# Mutating a nanobody against an HMA domain-containing protein

The target is an HMA domain-containing protein from Methylobacteriaceae.

Target sequence: MTVYKVKGMTCAGCARAIERAIRKQVTGNPAVEVDLEKGEVQVGNDADPQIVNFAIEGLGYQVEAVR

Starting nanobody, numbered sequentially along the chain: EVQLVESGGGLVQPGGSLTLSCAASGFAVSRSAMAWYRQAPGKKRELVAGITSRGRTAYMDSVKGRFTISRDNAKNSVYLQMNSLRAEDTAVYYCATMVVDRSSDDWDPYDLWGQGTLVTVSS

Predicted complex (target, then binder):
């Protein structure tokens, strides 16, 4: 799993929006897990980080780091 | 009201170039994520290129190095420069922006798109 550190993700609505955006933009039905407490989004390694970053930032959140 | 109007499509030979334009109204492209999608006959609509409000770009693998997404905030417009076109690039191209309806608990994102512009690459 690739971990995206996301600034501004503070509520359940945010988590659902992020998950849905990633699933919409990334092909292949990626595994997506959102951890509100840590401010992290985990996405399966097959997902292109460019597309995942685009999906998250497209909602107005900021990706601070990818690990 | 939000409107997106695509233009610049046409018939081009393989190896040729086209520039697609998307004029936006009702919102500022500078504060929005903008994308180009395409749909070929009998295929799913697929993301081609995107640009975020912060200027981050993304491209599908098959167009990297050939297509460039850009925007002009003063004209409230987004562009797709397509070079080295191939028959596989034949599709209807759509400009899109993502909207979240925050009036519901779900915050379900959806795309708004124009009517599309046809690009045909024919030998």
């Amino acid at each position: 799993m690739t971990v995206y550190k996301v600034k501004g993700m503070t509520c359940a609505g945010c988590a659902r929006a992020i998950e849905r955006a990633i699933r919409k933009q990334v092909t292949g039905n990626p595994a997506v897990e959102v951890d509100l407490e840590k401010g992290e989004v985990q996405v399966g390694n097959d997902a292109d980080p460019q597309i995942v970053n685009f999906a998250i930032e497209g909602l107005g959140y900021q990706v601070e780091a990818v690990r | 009201e939000v409107q997106l109007v695509e233009s610049g499509g046409g018939l081009v030979q393989p190896g040729g170039s086209l520039t697609l334009s998307c004029a936006a109204s009702g919102f500022a492209v500078s504060r929005s994520a903008m994308a180009w999608y395409r749909q070929a006959p009998g295929k799913k609509r697929e993301l081609v290129a995107g640009i975020t409000s912060r200027g981050r770009t993304a491209y599908m693998d098959s167009v990297k190095g050939r297509f460039t997404i850009s925007r002009d905030n003063a004209k409230n417009s987004v562009y797709l420069q397509m070079n080295s076109l191939r028959a596989e690039d034949t599709a209807v191209y759509y400009c899109a922006t993502m909207v979240v309806d925050r009036s519901s608990d779900d915050w379900d994102p959806y795309d708004l798109w124009g009517q599309g512009t046809l690009v045909t690459v024919s030998s």

All structures and binding outcomes described here are computed predictions, not measurements.

## 1. A58H + R102V

A58H + R102V makes predicted binding weaker. In the binder's CDR2, A58 lies against target Q50, I51 and F54. Histidine hydrogen-bonds to the Q50 backbone and meets N53 and F54, but the salt bridge from binder K64 to target D48 disappears. In CDR3, valine loses the faint contact of R102 with target L59 and Y61. Either mutation could be responsible, and neither is kept.

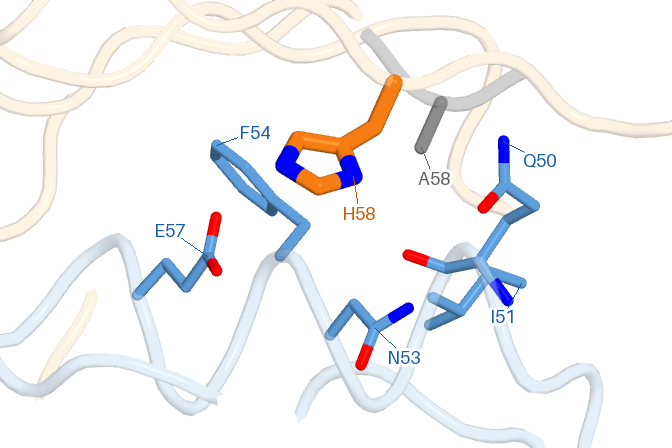
A58H beside target Q50, I51, N53 and F54, with the old side chain gray, the new one orange and target residues blue. Here and below, any dashes link polar atoms that lie close in one sampled model; the text counts only contacts that most of the models share.

## 2. D106Q

With D106Q introduced, the predicted affinity holds about steady. The CDR3 aspartate makes a backbone hydrogen bond to target R20, and glutamine also hydrogen-bonds to that arginine. The negative charge appears dispensable in this parent, which stays unchanged.

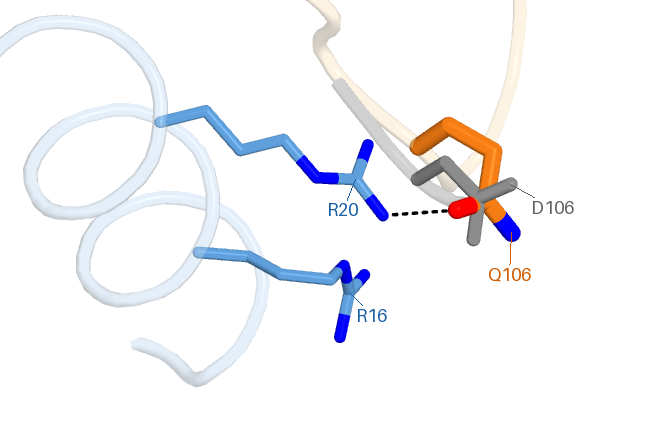
D106Q with target R16 and R20.

## 3. W107S

One would expect the W107S mutant to bind about as tightly as the parent. The CDR3 tryptophan covers target C11, G13 and C14, whereas serine only grazes G13. Binder D106 gains a salt bridge to target R16 as binder D108 loses one to R20. The large ring seems to add little overall, and the parent is retained.

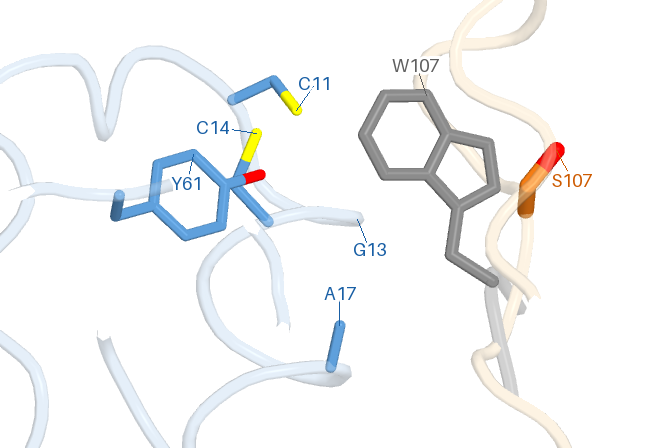
W107S near target C11, G13 and C14.

## 4. W107F

Following W107F, the modelled complex is about equally stable. Phenylalanine rests on target G13 and A17 and makes a backbone hydrogen bond to R16. Binder D106 again pairs with target R16, while binder P109 loses its packing against R20. Position 107 appears to tolerate very different sizes, and this mutation is also set aside.

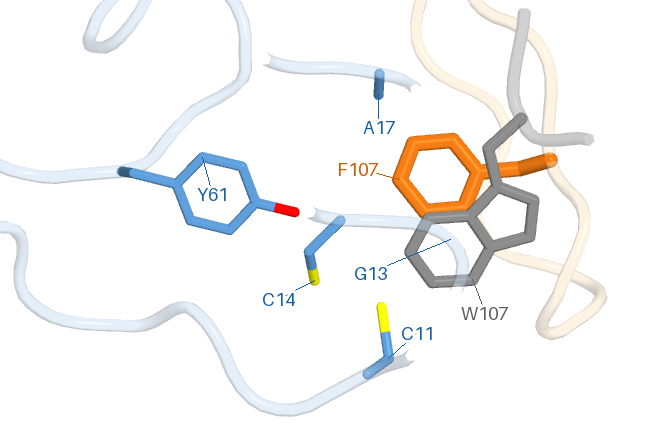
W107F near target C11, G13, C14 and A17.

## 5. G50H + Y59F

G50H + Y59F is predicted to weaken binding. In CDR2, G50 hardly reaches target F54, while histidine lies against both Q50 and F54. Binder residue 59 keeps its backbone hydrogen bond to target Q50. CDR3 gains some packing, but binder A33, T52 and R56 lose contact with target G58, F54 and N53, respectively. The ring may unsettle its neighbours, though its effect cannot be separated from that of Y59F. Both are dropped.

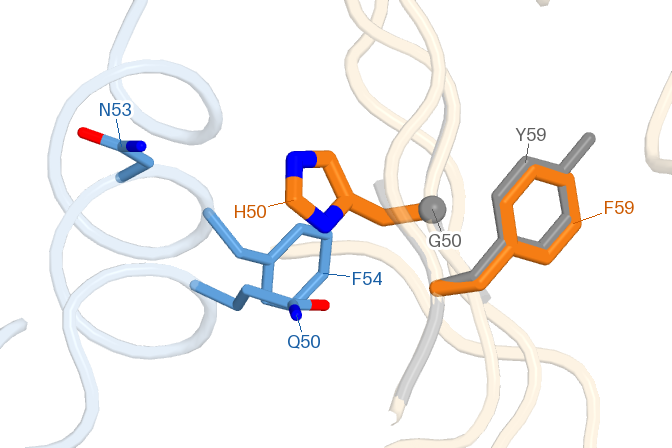
G50H + Y59F with target Q50, N53 and F54, the old binder superimposed on the new pose.

## 6. A33L + M98V

With A33L + M98V introduced, the computed affinity falls. In the parent, A33 of CDR1 sits against target F54 and G58, and M98 of CDR3 reaches target A21, Q25 and L59. The mutant cannot be placed reliably, so its contacts are unknown. Leucine may crowd a tight spot, or valine may be too short to replace methionine. The parent stands.

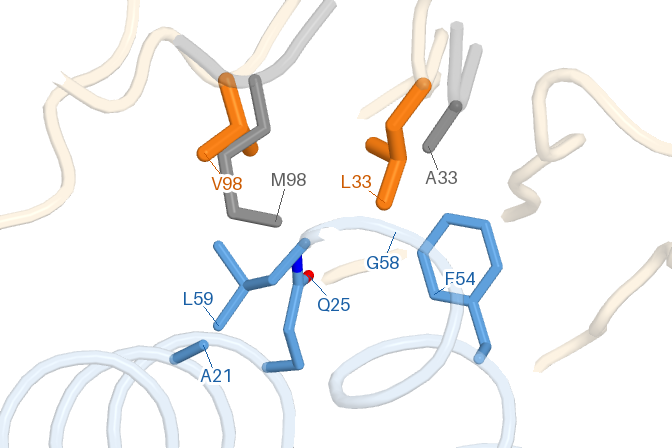
A33L + M98V with target A21, Q25, F54, G58 and L59.

## 7. R56Y

The R56Y mutant would be expected to bind about as tightly as the parent. In CDR2, R56 lies along target N53 and forms a salt bridge with E57. Tyrosine gives up that ion pair and packs against N53 and F54, perhaps an even exchange. It is not carried forward.

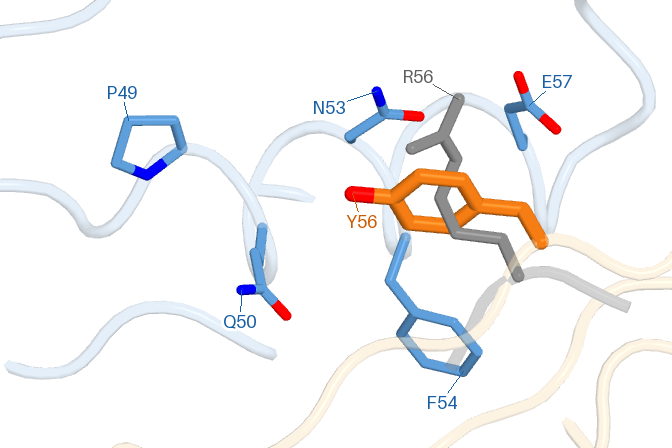
R56Y beside target N53, F54 and E57.

## 8. W107P + D111Y

Following W107P + D111Y, the predicted complex is more stable, and this mutant becomes the parent. Proline trades the tryptophan's contacts with target C11 and C14 for packing on A17 and a backbone hydrogen bond to R20, while still touching G13. Further along CDR3, D111 has no lasting partner, but tyrosine packs against target Q25 and hydrogen-bonds to it.

Binder V100 and R102 also engage target L59 and Y61, respectively, although binder D108 loses its salt bridge to R20. Proline may stiffen the loop while tyrosine widens the interface, but neither is tested alone.

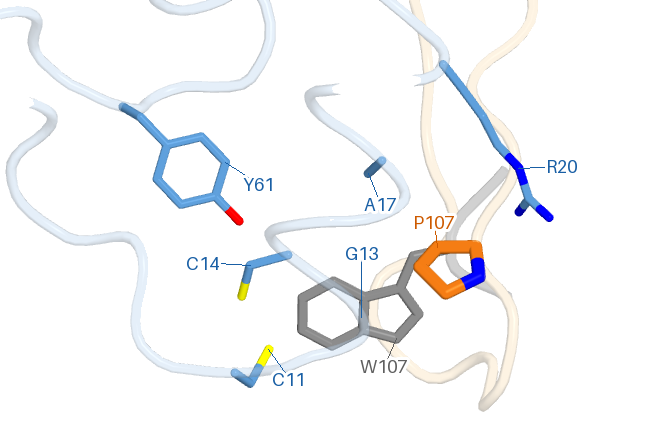
W107P with target C11, G13, C14, A17 and R20.

## 9. R54S + R56S

R54S + R56S makes predicted binding little different. In CDR2, R54 only brushes target Q62, and its replacement only brushes E57. Serine at binder position 56 loses the salt bridge to target E57 and keeps just a light touch on N53 and E57. Removing both arginines thus has little net effect, and the parent is kept.

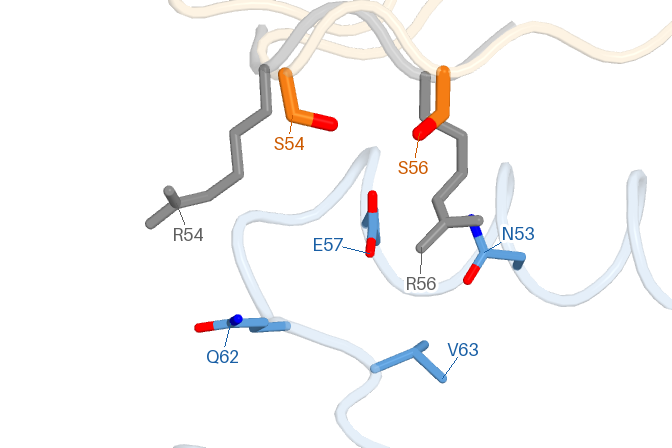
R54S + R56S near target N53, E57 and Q62.

## 10. R56S

With R56S introduced alone, the predicted affinity rises, giving a new parent. Serine again surrenders the arginine's packing on target N53 and E57, along with the salt bridge. Binder M98 gains contact with target K24, and binder Y111 loses its hydrogen bond to Q25.

These changes do not readily explain the gain. Comparison with the preceding mutant suggests that binder R54 matters once R56 is gone, possibly because it pairs with target E57 in the new parent.

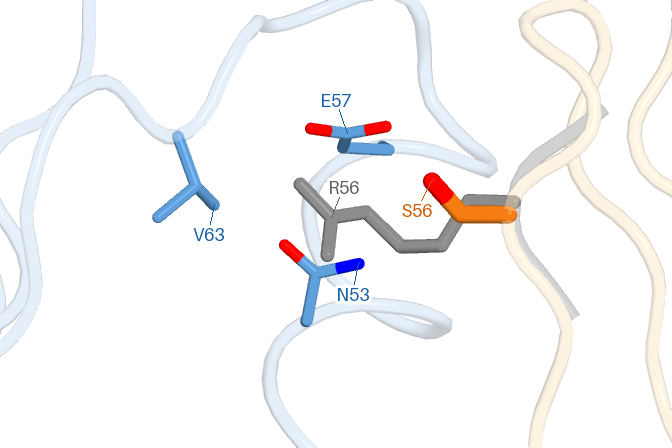
R56S near target N53, E57 and V63.

## 11. G50V

One would expect the G50V mutant to bind far more weakly than the parent, and it is discarded. Binder G50 makes only glancing contact with target F54, and the valine mutant yields no dependable structure of the complex. A side chain that branches so near the backbone may not fit here.

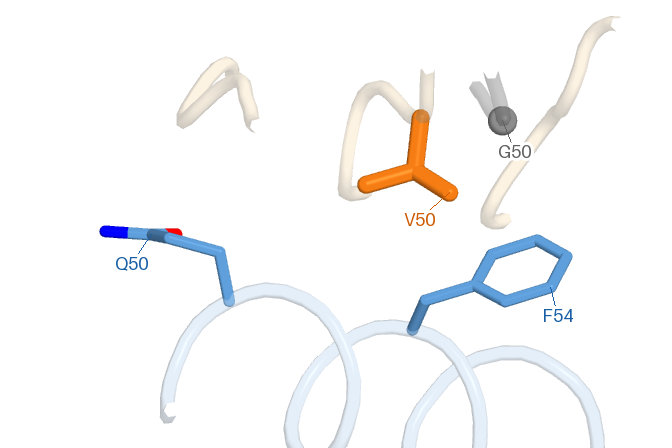
G50V beside target Q50 and F54.

## 12. Y59H + D106R

Following Y59H + D106R, the modelled complex is less stable. Binder residue 59 only skims the region of target D48 and Q50, before and after. Binder D106, however, forms salt bridges with target R16 and R20 in this parent, and arginine instead puts a positive charge near R16. Repulsion is a plausible cause, consistent with the earlier tolerance of neutral glutamine, though Y59H may contribute. Neither is kept.

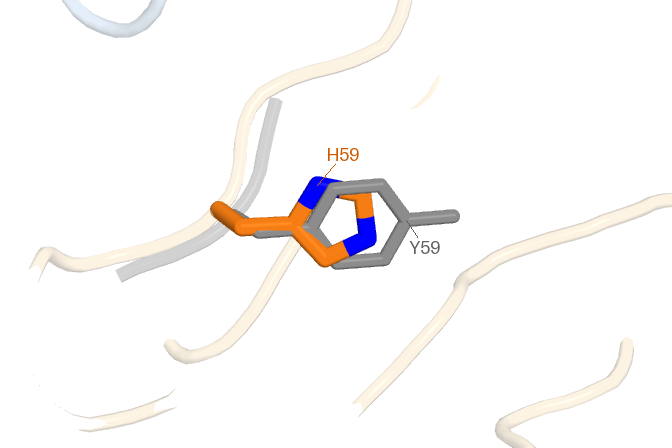
Y59H, with no target residue near enough to be drawn.

## 13. A58Y

A58Y makes computed binding weaker and is not adopted. Alanine here touches target Q50, and tyrosine adds I51. However, the binder's framework loses both the packing of L47 on target I51 and the salt bridge from K64 to target D48. That bridge also vanishes in the mutant carrying A58H, suggesting that a ring at position 58 displaces useful neighbouring contacts.

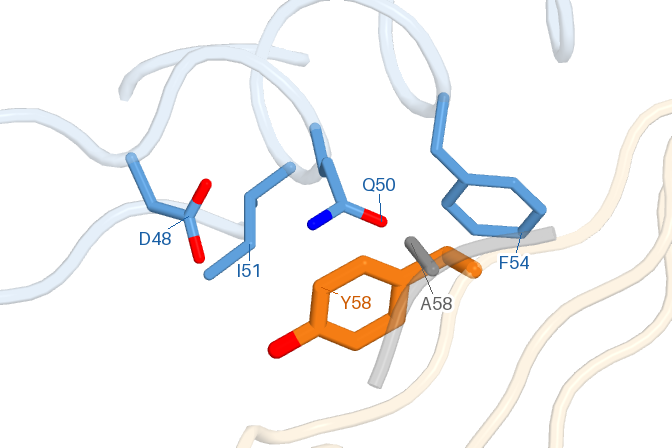
A58Y among target D48, Q50, I51 and F54.

## 14. T52R + Y110D

With T52R + Y110D introduced, the predicted affinity falls sharply. In the parent, T52 of CDR2 nestles against target F54 and E57, while Y110 of CDR3 scarcely meets target K24. No reliable binding arrangement emerges for the mutant, so contacts cannot explain the loss. Both new charges look complementary to nearby target residues, but that is apparently not enough, and the parent remains.

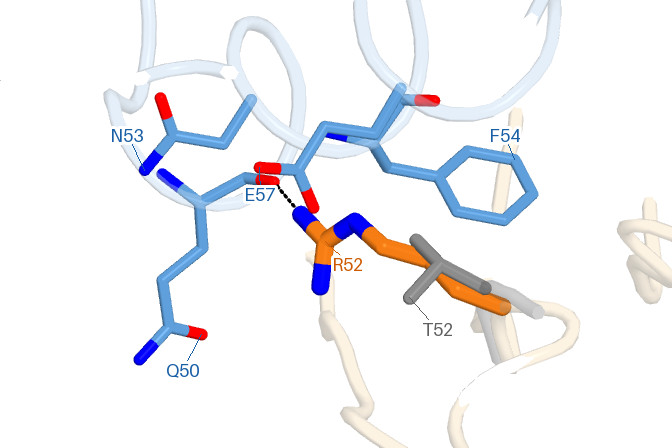
T52R with target Q50, N53, F54 and E57.

## 15. T52D

The T52D mutant is expected to bind more weakly than the parent. Aspartate preserves the threonine's contact with target F54 but brings a carboxylate close to target E57. Repulsion probably outweighs the restored hydrogen bond from binder Y111 to target Q25. Threonine stays.

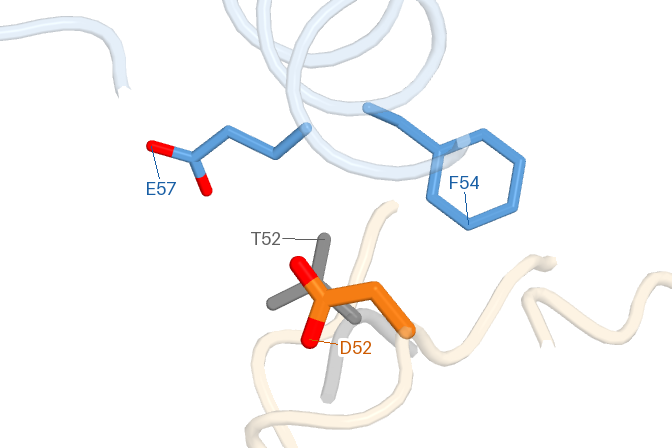
T52D beside target F54 and E57.

## 16. G50R + D105Y

Following G50R + D105Y, the predicted complex is more stable, and both mutations pass into the parent. Where glycine hardly reaches target F54, arginine packs against N53 and F54, hydrogen-bonds to Q50 and forms a salt bridge with E57. In CDR3, Y105 loses the aspartate's backbone hydrogen bond to target R16 and merely grazes G13.

The binder also shifts on the target. Its framework Y37 gains a hydrogen bond to target Q25 and packing on I51, and its A33 moves from target G58 to E57. Binder T52 leaves target F54, and binder R54 no longer pairs with E57. Unlike valine or histidine, arginine has a long, flexible stem, which may let it pass along F54 to reach polar partners.

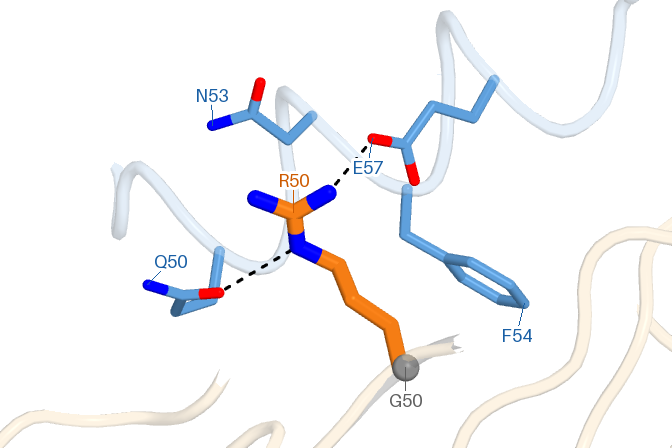
G50R with target Q50, N53, F54 and E57, the old binder superimposed on the new pose.

## 17. R50G

The reversion R50G makes predicted binding weaker. The arginine's interactions with target Q50, N53 and E57 vanish, leaving a faint contact with F54. The binder shifts again: its R54 recovers the salt bridge to target E57, while its Y37 releases target Q25 and I51. Because binder Y105 remains, this mutant isolates the contribution of R50, which is retained.

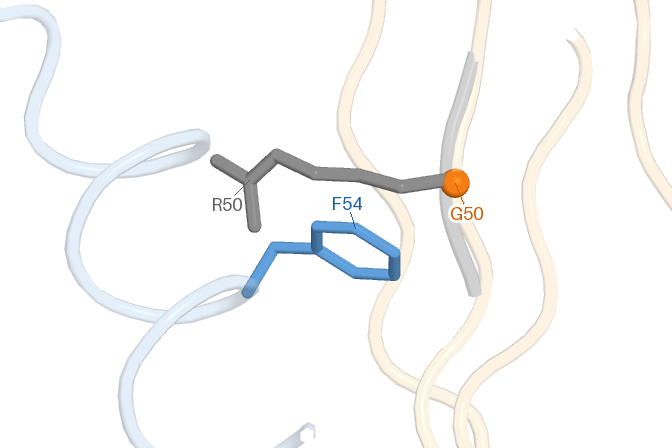
R50G beside target F54, the old binder superimposed on the new pose.

## The final design

The best design is mutant 16, which carries G50R + R56S + D105Y + W107P + D111Y. It is predicted to bind far better than the starting nanobody, and its interface is modelled with confidence.

Final sequence: EVQLVESGGGLVQPGGSLTLSCAASGFAVSRSAMAWYRQAPGKKRELVARITSRGSTAYMDSVKGRFTISRDNAKNSVYLQMNSLRAEDTAVYYCATMVVDRSSYDPDPYYLWGQGTLVTVSS

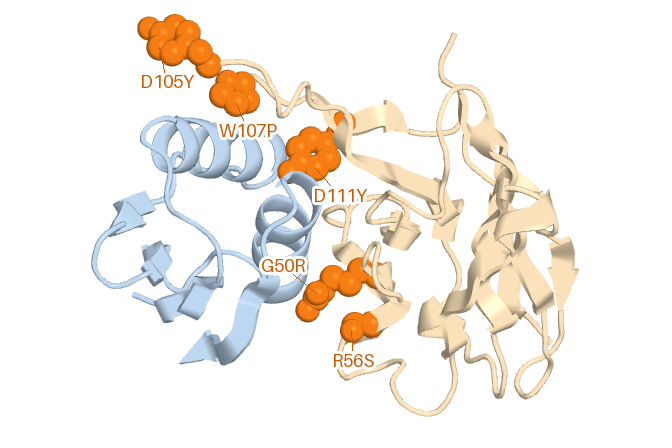
The whole final complex, with the target pale blue, the binder pale orange and side chains that differ from the start as orange spheres.

## What the target wants from a binder

The predictions favor a close fit around target F54 and its helix. Small binder residues A33 and A35 and the larger framework residues Y37 and L47 enclose this ring. At binder position 50, arginine is preferred, apparently because it combines packing with a salt bridge to target E57. Nearby, compact side chains fare best: threonine at 52, serine at 56 (with R54 retained) and alanine at 58.

In CDR3, the favored design places nonpolar M98, V100 and P109 against target L59, and acidic D106 and D108 against the basic patch of target R16, R20 and K24. Binder P107 and Y111 are favored as a pair, with the tyrosine finally lying among target A21, K24, Q25 and F54. Position 107 needs no large ring, and no separate benefit is shown for Y105.

The predictions argue against valine at binder position 50, a bulky ring at 58 and an acid at 52, next to target E57. Less certainly, since each comes with a second mutation, they also disfavor histidine at 50, arginine at 52 or 106, a larger residue at 33 and a shorter one at 98.